# A minibinder against the Fe2OG dioxygenase domain of CYB_2270

The starting design was a 93-residue minibinder that lay strand to strand against its target, the Fe2OG dioxygenase domain of the PKHD-type hydroxylase CYB_2270 from Synechococcus sp. All structures were predictions, and each outcome came from scoring a modelled interface, not from a measurement.

Target sequence: LIHSILISCYEAGMSYGTHTDDALMLDRHQLMRTDISFTLFLSAPEDYDGGELKIESSEGEQAYKLPAGALILYPASTLHRVEPVTRGIRYAAVSWVQS

Starting design: MRIVEITIDRVEYNGSEVFELRVEDEEGTLTIIVPADERSLKDAFDLIVLLYGGDKNVKLKIKVGGKEYEAYVDDDKKLLEIFKKVAKELEKR

The predicted pose of the binder on its target:
Amino acid sequence: LIHSILISCYEAGMSYGTHTDDALMLDRHQLMRTDISFTLFLSAPEDYDGGELKIESSEGEQAYKLPAGALILYPASTLHRVEPVTRGIRYAAVSWVQS
Amino acid sequence: MRIVEITIDRVEYNGSEVFELRVEDEEGTLTIIVPADERSLKDAFDLIVLLYGGDKNVKLKIKVGGKEYEAYVDDDKKLLEIFKKVAKELEKR
């Protein structure tokens, strides 16, 4: 099952601090597990500065700034953040999968 | 009958290895990136099956390491067999 899709928009000066996603989310009045998080990049990487998706692991951080149309999956329990956008606009589609 | 082509490669991204799954159908291409481990590969594989599993006449053509595998999207047993072979192919590096 896939949760409802959220479109995020980061303009210059916007960021999202380090967090994990909730293990359960309310979707249209129904509690659903969030096993896997995904981010679909909608802006081309050359259209904005900053805005990297940083994902933490036991071996450090990995930064992702993927081409428009590319999707990355990671466990919902993973610590992650969006670095400040300093130019342009970062659009992404974000959702969660119950597997 | 719809054919969905899936090309799976191990590629380097920012000094780390990831699995890249390119999913192509008549409407375009979706690129899925996951960490290069078997559990993440399974999650990507399951997402693809979920995306197409509502249609009875979808055949998945899966390409990895110069090999090709085919199964209907609703053939759970064959898809599990293919997943195991895909994971094995990706470990040959």
């Amino acid at each position: 099952l896939i949760h409802s899709i959220l479109i995020s928009c980061y303009e210059a000066g916007m960021s999202y601090g380090t967090h994990t996603d909730d293990a359960l989310m309310l979707d249209r009045h129904q509690l659903m597990r969030t096993d896997i998080s995904f981010t679909l990049f909608l802006s081309a990487p050359e259209d904005y500065d900053g805005g990297e998706l940083k994902i933490e692991s036991s071996e450090g951080e990995q930064a992702y700034k993927l081409p428009a149309g590319a999707l990355i999956l990671y466990p919902a329990s993973t610590l992650h953040r969006v670095e400040p956008v300093t130019r342009g606009i970062r659009y992404a589609a974000v959702s969660w999968v119950q597997s | 009958m719809r054919i969905v082509e899936i090309t799976i490669d191990r590629v380097e991204y920012n000094g780390s290895e990831v699995f890249e799954l390119r999913v192509e159908d008549e409407e375009g291409t979706l690129t899925i990136i996951v960490p290069a481990d078997e559990r993440s590969l399974k999650d990507a594989f399951d997402l693809i099956v979920l995306l197409y599993g509502g249609d009875k006449n979808v055949k998945l053509k899966i390409k990895v390491g110069g090999k090709e595998y085919e199964a209907y999207v609703d053939d759970d047993k064959k898809l599990l067999e293919i997943f195991k072979k895909v994971a094995k192919e990706l470990e040959k590096r």

On the binder's third strand, Thr31 and Ile33 made backbone hydrogen bonds to target Leu71, and Ile33 also to target Leu73. Tyr13, Asn14 and Ser16 met the target stretch from Gln62 to Leu66. From the first helix, Asp43, Leu47 and Leu50 rested on hydrophobic target side chains.

Each variant was made from the working design, the best one up to that point. Residues belong to the binder unless marked as the target's.

## N14Q + A44V

Loop residue Asn14 hydrogen-bonded to the backbone of target Ala63, and Ala44 in the first helix grazed target Leu73. Predicted binding was far weaker, and the binder could not be placed reliably. A longer amide may have missed the backbone, or valine may have crowded the helix.

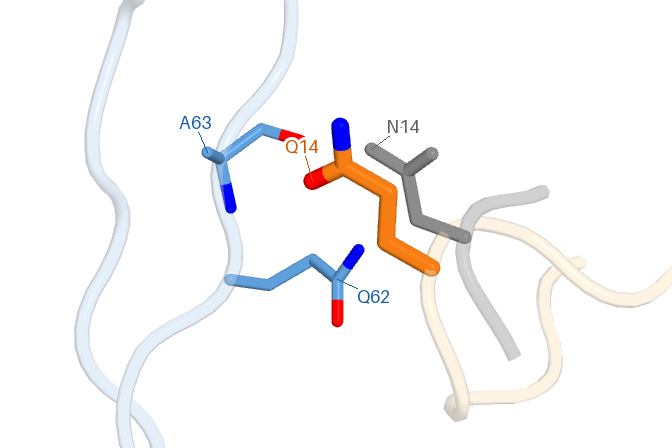
N14Q beside target Gln62 and Ala63, with the old side chain gray, the new one orange and target residues blue. In every panel, a dashed line is a polar contact in that particular model; the description keeps to bonds found in a majority of the models.

## R2E + Y13H + G53A + Y69L

Only Tyr13, on the first strand, had steady target contacts: it lay against target Tyr64 and Leu66 and hydrogen-bonded to the backbone of target Lys65. The variant was inferior by the score and had no dependable binding mode. Histidine, smaller and more polar, may have covered that patch poorly.

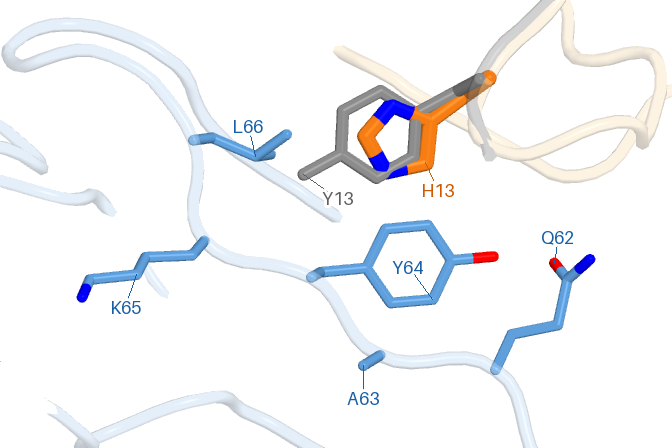
Y13H with the target stretch from Gln62 to Leu66.

## Y13L + I33M

Tyr13 and Ile33 both touched target Leu66, and Ile33 also met target Ile72. Predicted binding weakened, and the placement became uncertain. Leucine lacks tyrosine's ring and hydroxyl, while methionine lacks the β-branching that favors a strand, so either could have mattered.

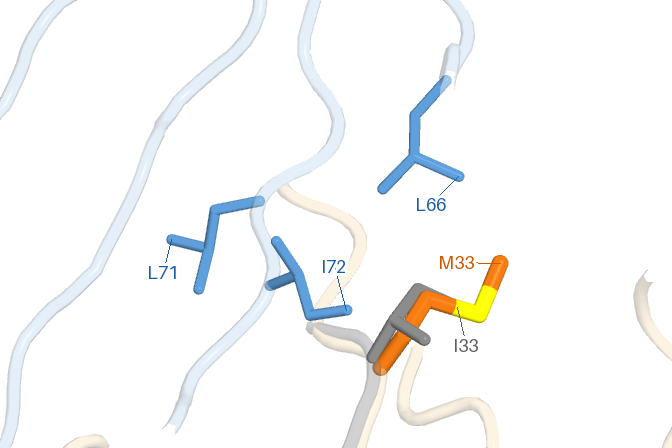
I33M near target Leu66, Leu71 and Ile72.

## I32Y + L50T

Ile32 sat against target Leu71 and Leu73, and Leu50 against target Leu1 and Ile2. The score rated this pair far inferior, with no trustworthy complex to inspect. Tyrosine was possibly too bulky, or threonine too small and polar, for these aliphatic surfaces.

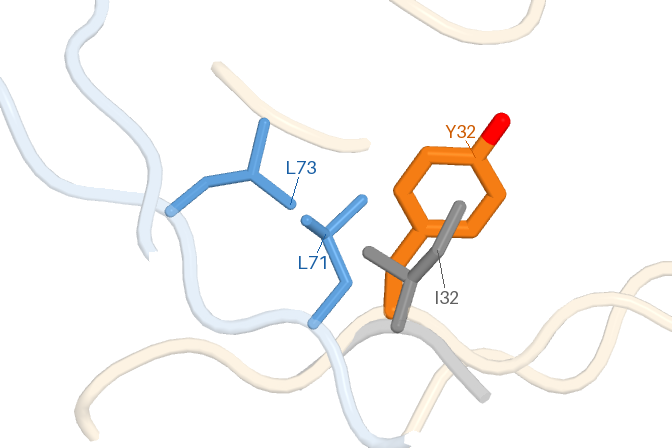
I32Y beside target Leu71 and Leu73.

## V18I + V23L

On the second strand, Val18 brushed target Tyr64, and Val23 had no lasting target contact. Predicted binding was about the same, so the changes were not kept. Ile18 and Leu23 behaved like the valines, consistent with conservative changes outside the main interface.

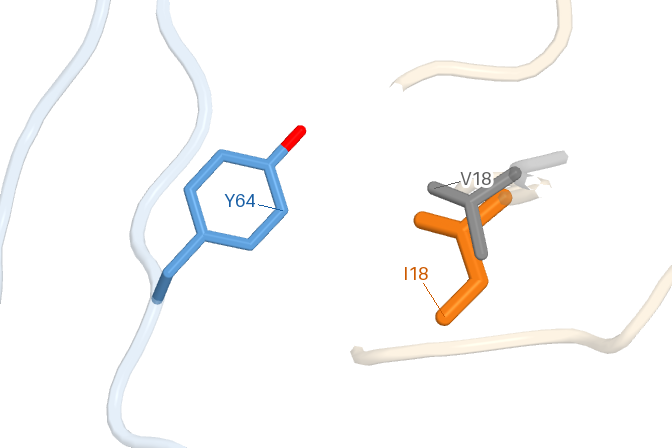
V18I next to target Tyr64.

## L30S + I33W

On the third strand, Leu30 lightly touched target Leu40, Gly69 and Leu71, while Ile33 rested on target Leu66 and Ile72. The result was far inferior by the score, and no clear arrangement emerged. Tryptophan may have disturbed the strand pairing, and serine may have removed useful hydrophobic surface.

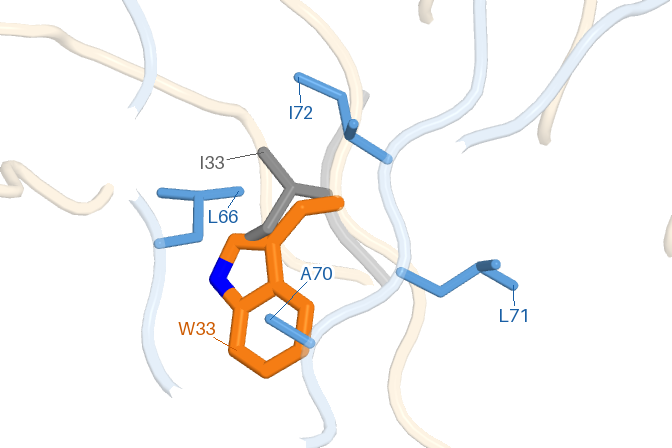
I33W among target Leu66, Ala70, Leu71 and Ile72.

## Y13H + E38A + R39K + G65N

Tyr13 engaged target Tyr64 through Leu66, whereas helix residues Glu38 and Arg39 and loop residue Gly65 had no regular target partner. Predicted binding was weaker, with the binder's position unresolved. A second setback involving His13 suggested that tyrosine mattered, although neither variant isolated it.

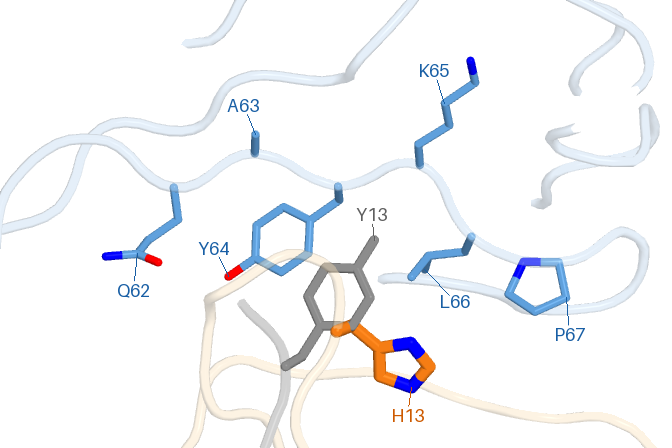
Y13H alongside target residues Gln62 to Pro67.

## V18I + P35E

Val18 skimmed target Tyr64, and Pro35, in the loop after the third strand, skimmed target Leu73. Predicted binding became far stronger, and this variant became the working design.

Ile18 still only brushed target Tyr64, while Glu35 made glancing contact with target Ile55, Ser57 and Tyr64. Such light contacts did not explain so large a gain. V18I had made no evident difference alongside V23L, which hinted that replacing rigid proline let the loop settle better, but P35E was not tested alone.

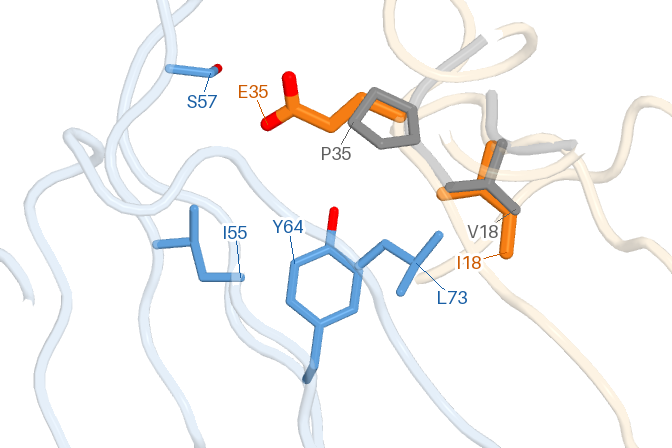
P35E and V18I with target Ile55, Ser57, Tyr64 and Leu73.

## E27N + V34A + E38L + L79R

Val34 on the third strand pressed against target Leu73. Glu27 in a loop, Glu38 in the first helix and Leu79 in the second had no steady target contacts. The variant was superior by the score, and all four changes were carried forward.

Ala34 only grazed target Leu73, the other new residues stayed off the interface, and Leu47 gained contact with target Leu71. A smaller residue at position 34 may have let the helix settle differently, though the four contributions could not be separated.

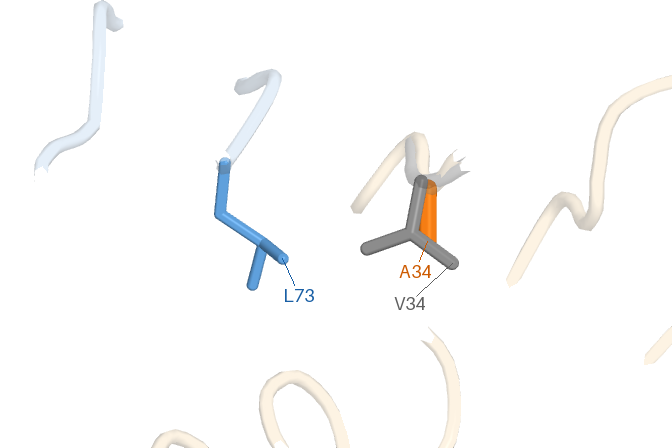
V34A beside target Leu73.

## Y13L + I32A

Tyr13 covered target Tyr64 and Leu66, and Ile32 met target Leu71. Predicted binding was much weaker, and no reliable complex formed in the model. Shrinking both side chains probably removed packing from two parts of the interface at once.

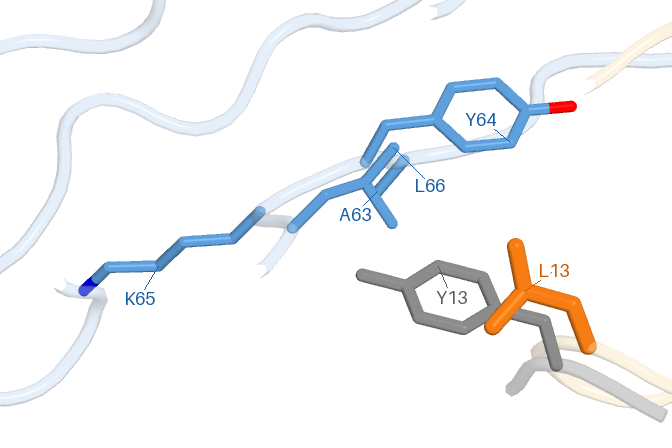
Y13L with target Ala63, Tyr64, Lys65 and Leu66.

## A36L + S40N

Loop residue Ala36 had no consistent target contact, and Ser40 in the first helix just reached target Leu73. Stronger predicted binding made this the new working design.

Leu36 found no steady partner, and Asn40 lightly touched target Leu73 and Pro75. Nearby, Glu35 now lay against target Tyr64 and hydrogen-bonded to it. The benefit may therefore have been indirect, through a loop shape that positioned the glutamate better.

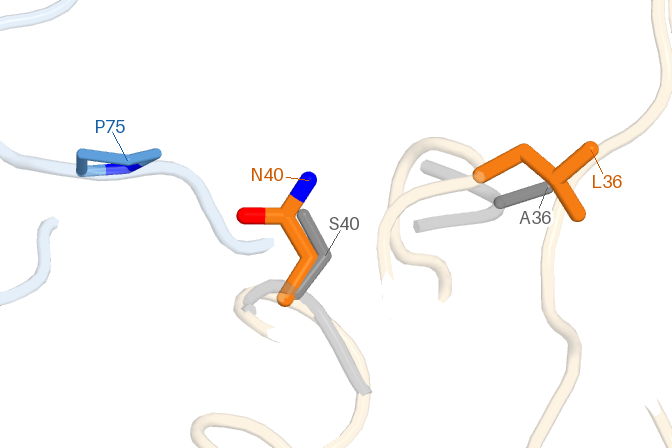
S40N and A36L with target Pro75.

## L30S + E35P

In the working design, Leu30 now rested on target Leu71, and Glu35 was hydrogen-bonded to target Tyr64. The variant proved inferior by the score.

Ser30 left the interface, and the restored Pro35 met target Ile72 instead. Ile18 gained packing against target Tyr64, but Thr31 lost its hold on target Ala70, as did Leu47 on target Phe38 and Leu71. Both the missing hydrogen bond and the looser hydrophobic packing could have contributed.

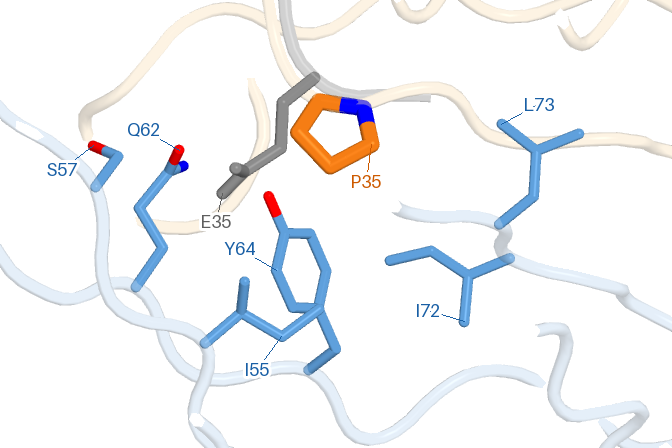
E35P among target Ile55, Ser57, Gln62, Tyr64, Ile72 and Leu73.

## Y13H + N14D + D43N + L50F

Tyr13 and Asn14 bonded to the target backbone at Lys65 and Ala63 respectively. Asp43 touched target Ile36, and Leu50 target Ile2. Predicted binding came out far weaker.

His13 kept contact with target Tyr64 and bonded to target Ala63, but gave up target Lys65 and Leu66. Asp14 lacked its predecessor's hydrogen bond. Asn43 stayed on target Ile36 and Phe50 reached target Leu1 and Ile2, while Leu47 lost target Phe38. Disruption around positions 13 and 14 was one plausible cause: aspartate, unlike asparagine, normally has no side-chain hydrogen to donate.

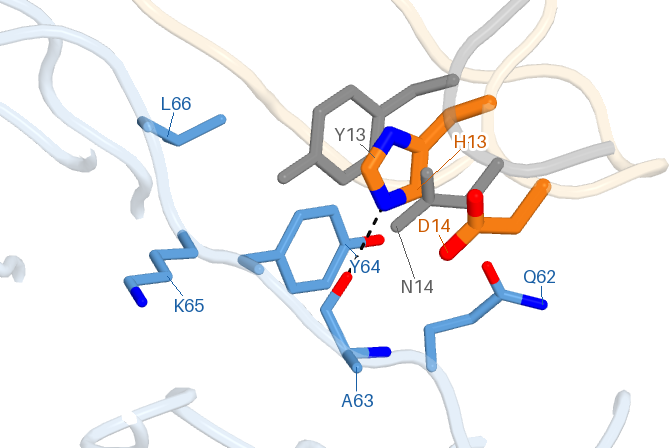
Y13H and N14D beside target residues Gln62 to Leu66.

## A71V + F83Y

Neither Ala71 on the binder's fifth strand nor Phe83 in its second helix steadily touched the target. The score was essentially unchanged, and the working design stayed as it was. The replacements also remained off the interface, which probably accounted for the result.

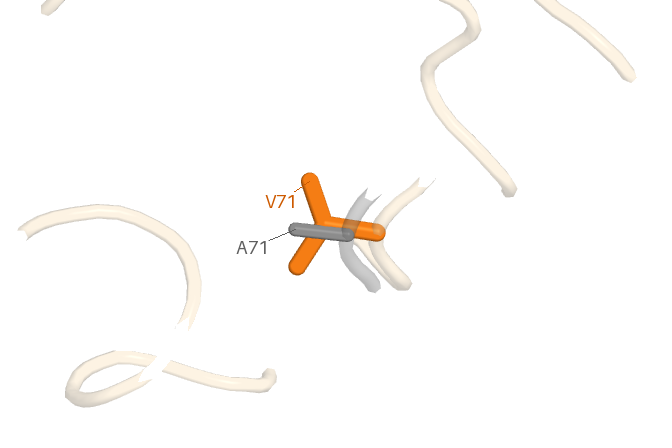
A71V, with no target residue close enough to be drawn.

## N14L + L30H + T31W + I33F

Asn14 bonded to target Ala63. Along the third strand, Leu30 met target Leu71, Thr31 met target Ala70, and Ile33 met target Leu66 and Ile72. By the score, this combination was far inferior.

The backbone pairing survived, but Leu14 lost the hydrogen bond, His30 disengaged, and Trp31 no longer lay on target Ala70. Phe33 exchanged target Ile72 for Ala70, and Leu47 lost target Phe38. Strand pairing alone was apparently insufficient without well-fitting side chains around it.

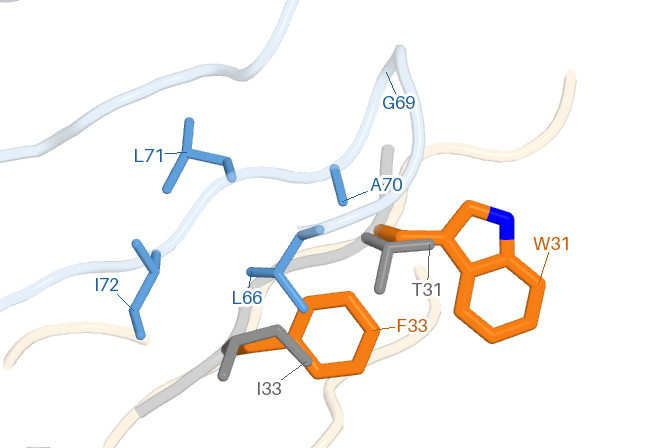
I33F and T31W with target Leu66 and Gly69 to Ile72.

## Y13F + I33F + E35L + N40M

Tyr13 hydrogen-bonded to target Lys65, and Glu35 to target Tyr64. Ile33 sat on target Leu66 and Ile72, and Asn40 grazed target Leu73 and Pro75. Predicted binding weakened greatly.

Phe13 preserved the ring packing, Phe33 added target Ala70, Leu35 moved to target Tyr74, and Met40 spread over target Leu73 to Pro75. Ile18 gained target Tyr64, while Leu47 lost target Phe38. The hydrogen bonds from positions 13 and 35 were gone, and added hydrophobic contact seemingly could not make up for the losses.

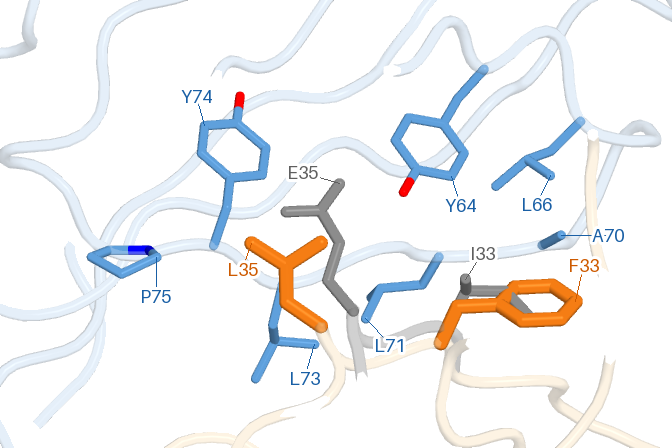
I33F and E35L near target Tyr64, Leu66, Ala70, Leu71 and Leu73 to Pro75.

## Y13I + I18M + T31Y + D43I

Tyr13 spanned target Tyr64 to Leu66, Ile18 brushed target Tyr64, Thr31 lay on target Ala70, and Asp43 on target Ile36. The variant scored as far inferior.

Met18 settled against target Tyr64, Tyr31 added a backbone bond to target Gly69, Ile43 also reached target Ser99, and Leu47 gained target Ile2. However, Ile13 retained only target Tyr64, Ile32 lost target Leu71, and the hydrogen bonds of Ser16 and Glu35 disappeared. These losses probably outweighed the new contacts.

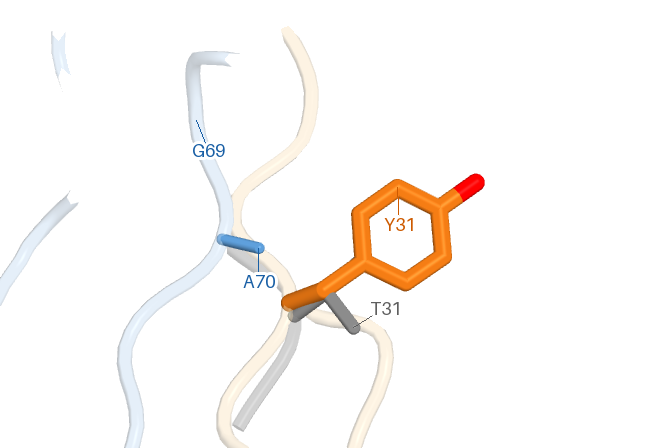
T31Y beside target Gly69 and Ala70.

## L30Q + A44K

Leu30 leaned on target Leu71, and Ala44 lay just within reach of target Leu73. Far weaker predicted binding followed, without a credible docking position. Polar glutamine and long, charged lysine were likely poor matches for these leucines.

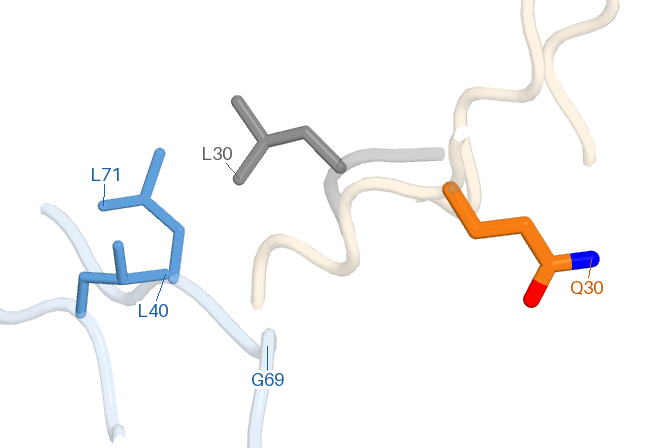
L30Q near target Leu40, Gly69 and Leu71.

## E35K + N40S

Glu35 both touched and hydrogen-bonded to target Tyr64, and Asn40 skimmed target Leu73 and Pro75. The pair was inferior by the score. Lys35 only brushed target Ser57, Gln62 and Tyr64, and Ser40 only target Leu73. Charged lysine cannot accept a hydrogen bond from a tyrosine hydroxyl as glutamate can, though the reversion at position 40 may also have counted.

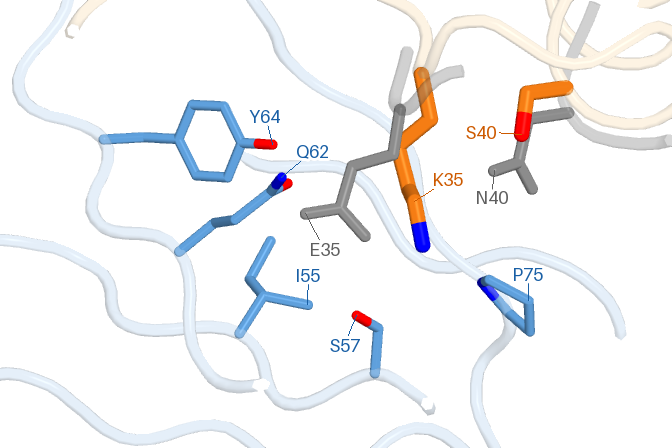
E35K and N40S with target Ile55, Ser57, Gln62, Tyr64 and Pro75.

## V18I + E27N + V34A + P35E + A36L + E38L + S40N + L79R

The best design overall combined V18I + P35E, then E27N + V34A + E38L + L79R, then A36L + S40N. Its predicted binding was far stronger than that of the starting design, and its interface was modelled with confidence.

Final design: MRIVEITIDRVEYNGSEIFELRVEDENGTLTIIAELDLRNLKDAFDLIVLLYGGDKNVKLKIKVGGKEYEAYVDDDKKRLEIFKKVAKELEKR

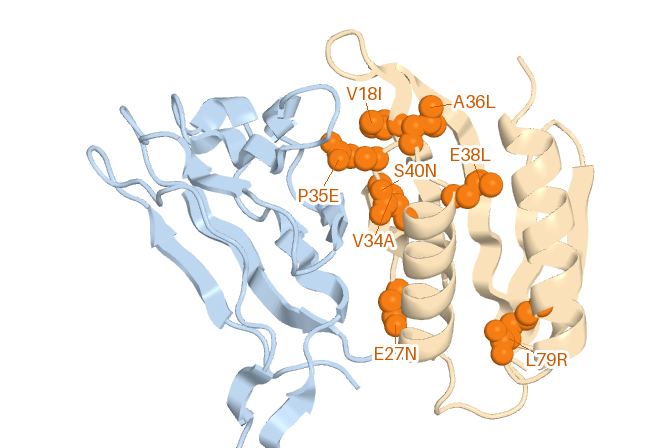
The whole final complex, with the target pale blue, the binder pale orange and side chains that differ from the start as orange spheres.

The predictions favored a binder strand paired with the backbone of target Leu71 and Leu73 and carrying medium-sized, mostly hydrophobic side chains: Leu30 and Ile32 on target Leu71, Thr31 on target Ala70, and Ile33 on target Leu66 and Ile72. The first helix extended this surface, with Asp43 on target Ile36, Leu47 on target Phe38 and Leu71, and Leu50 on target Ile2.

Around target Gln62 to Leu66, they favored side chains able to hydrogen-bond: Tyr13, with its ring packing and its bond to target Lys65, Asn14 for target Ala63, Ser16 for target Gln62, and Glu35 for target Tyr64. Every gain included a change in or beside the loop between the third strand and the first helix.

The predictions disfavored variants that replaced Tyr13, Asn14 or Glu35, put aromatic residues at positions 31 to 33, made position 30 polar, or enlarged Ala44. Because changes always came in groups, these preferences for individual positions remained inferences.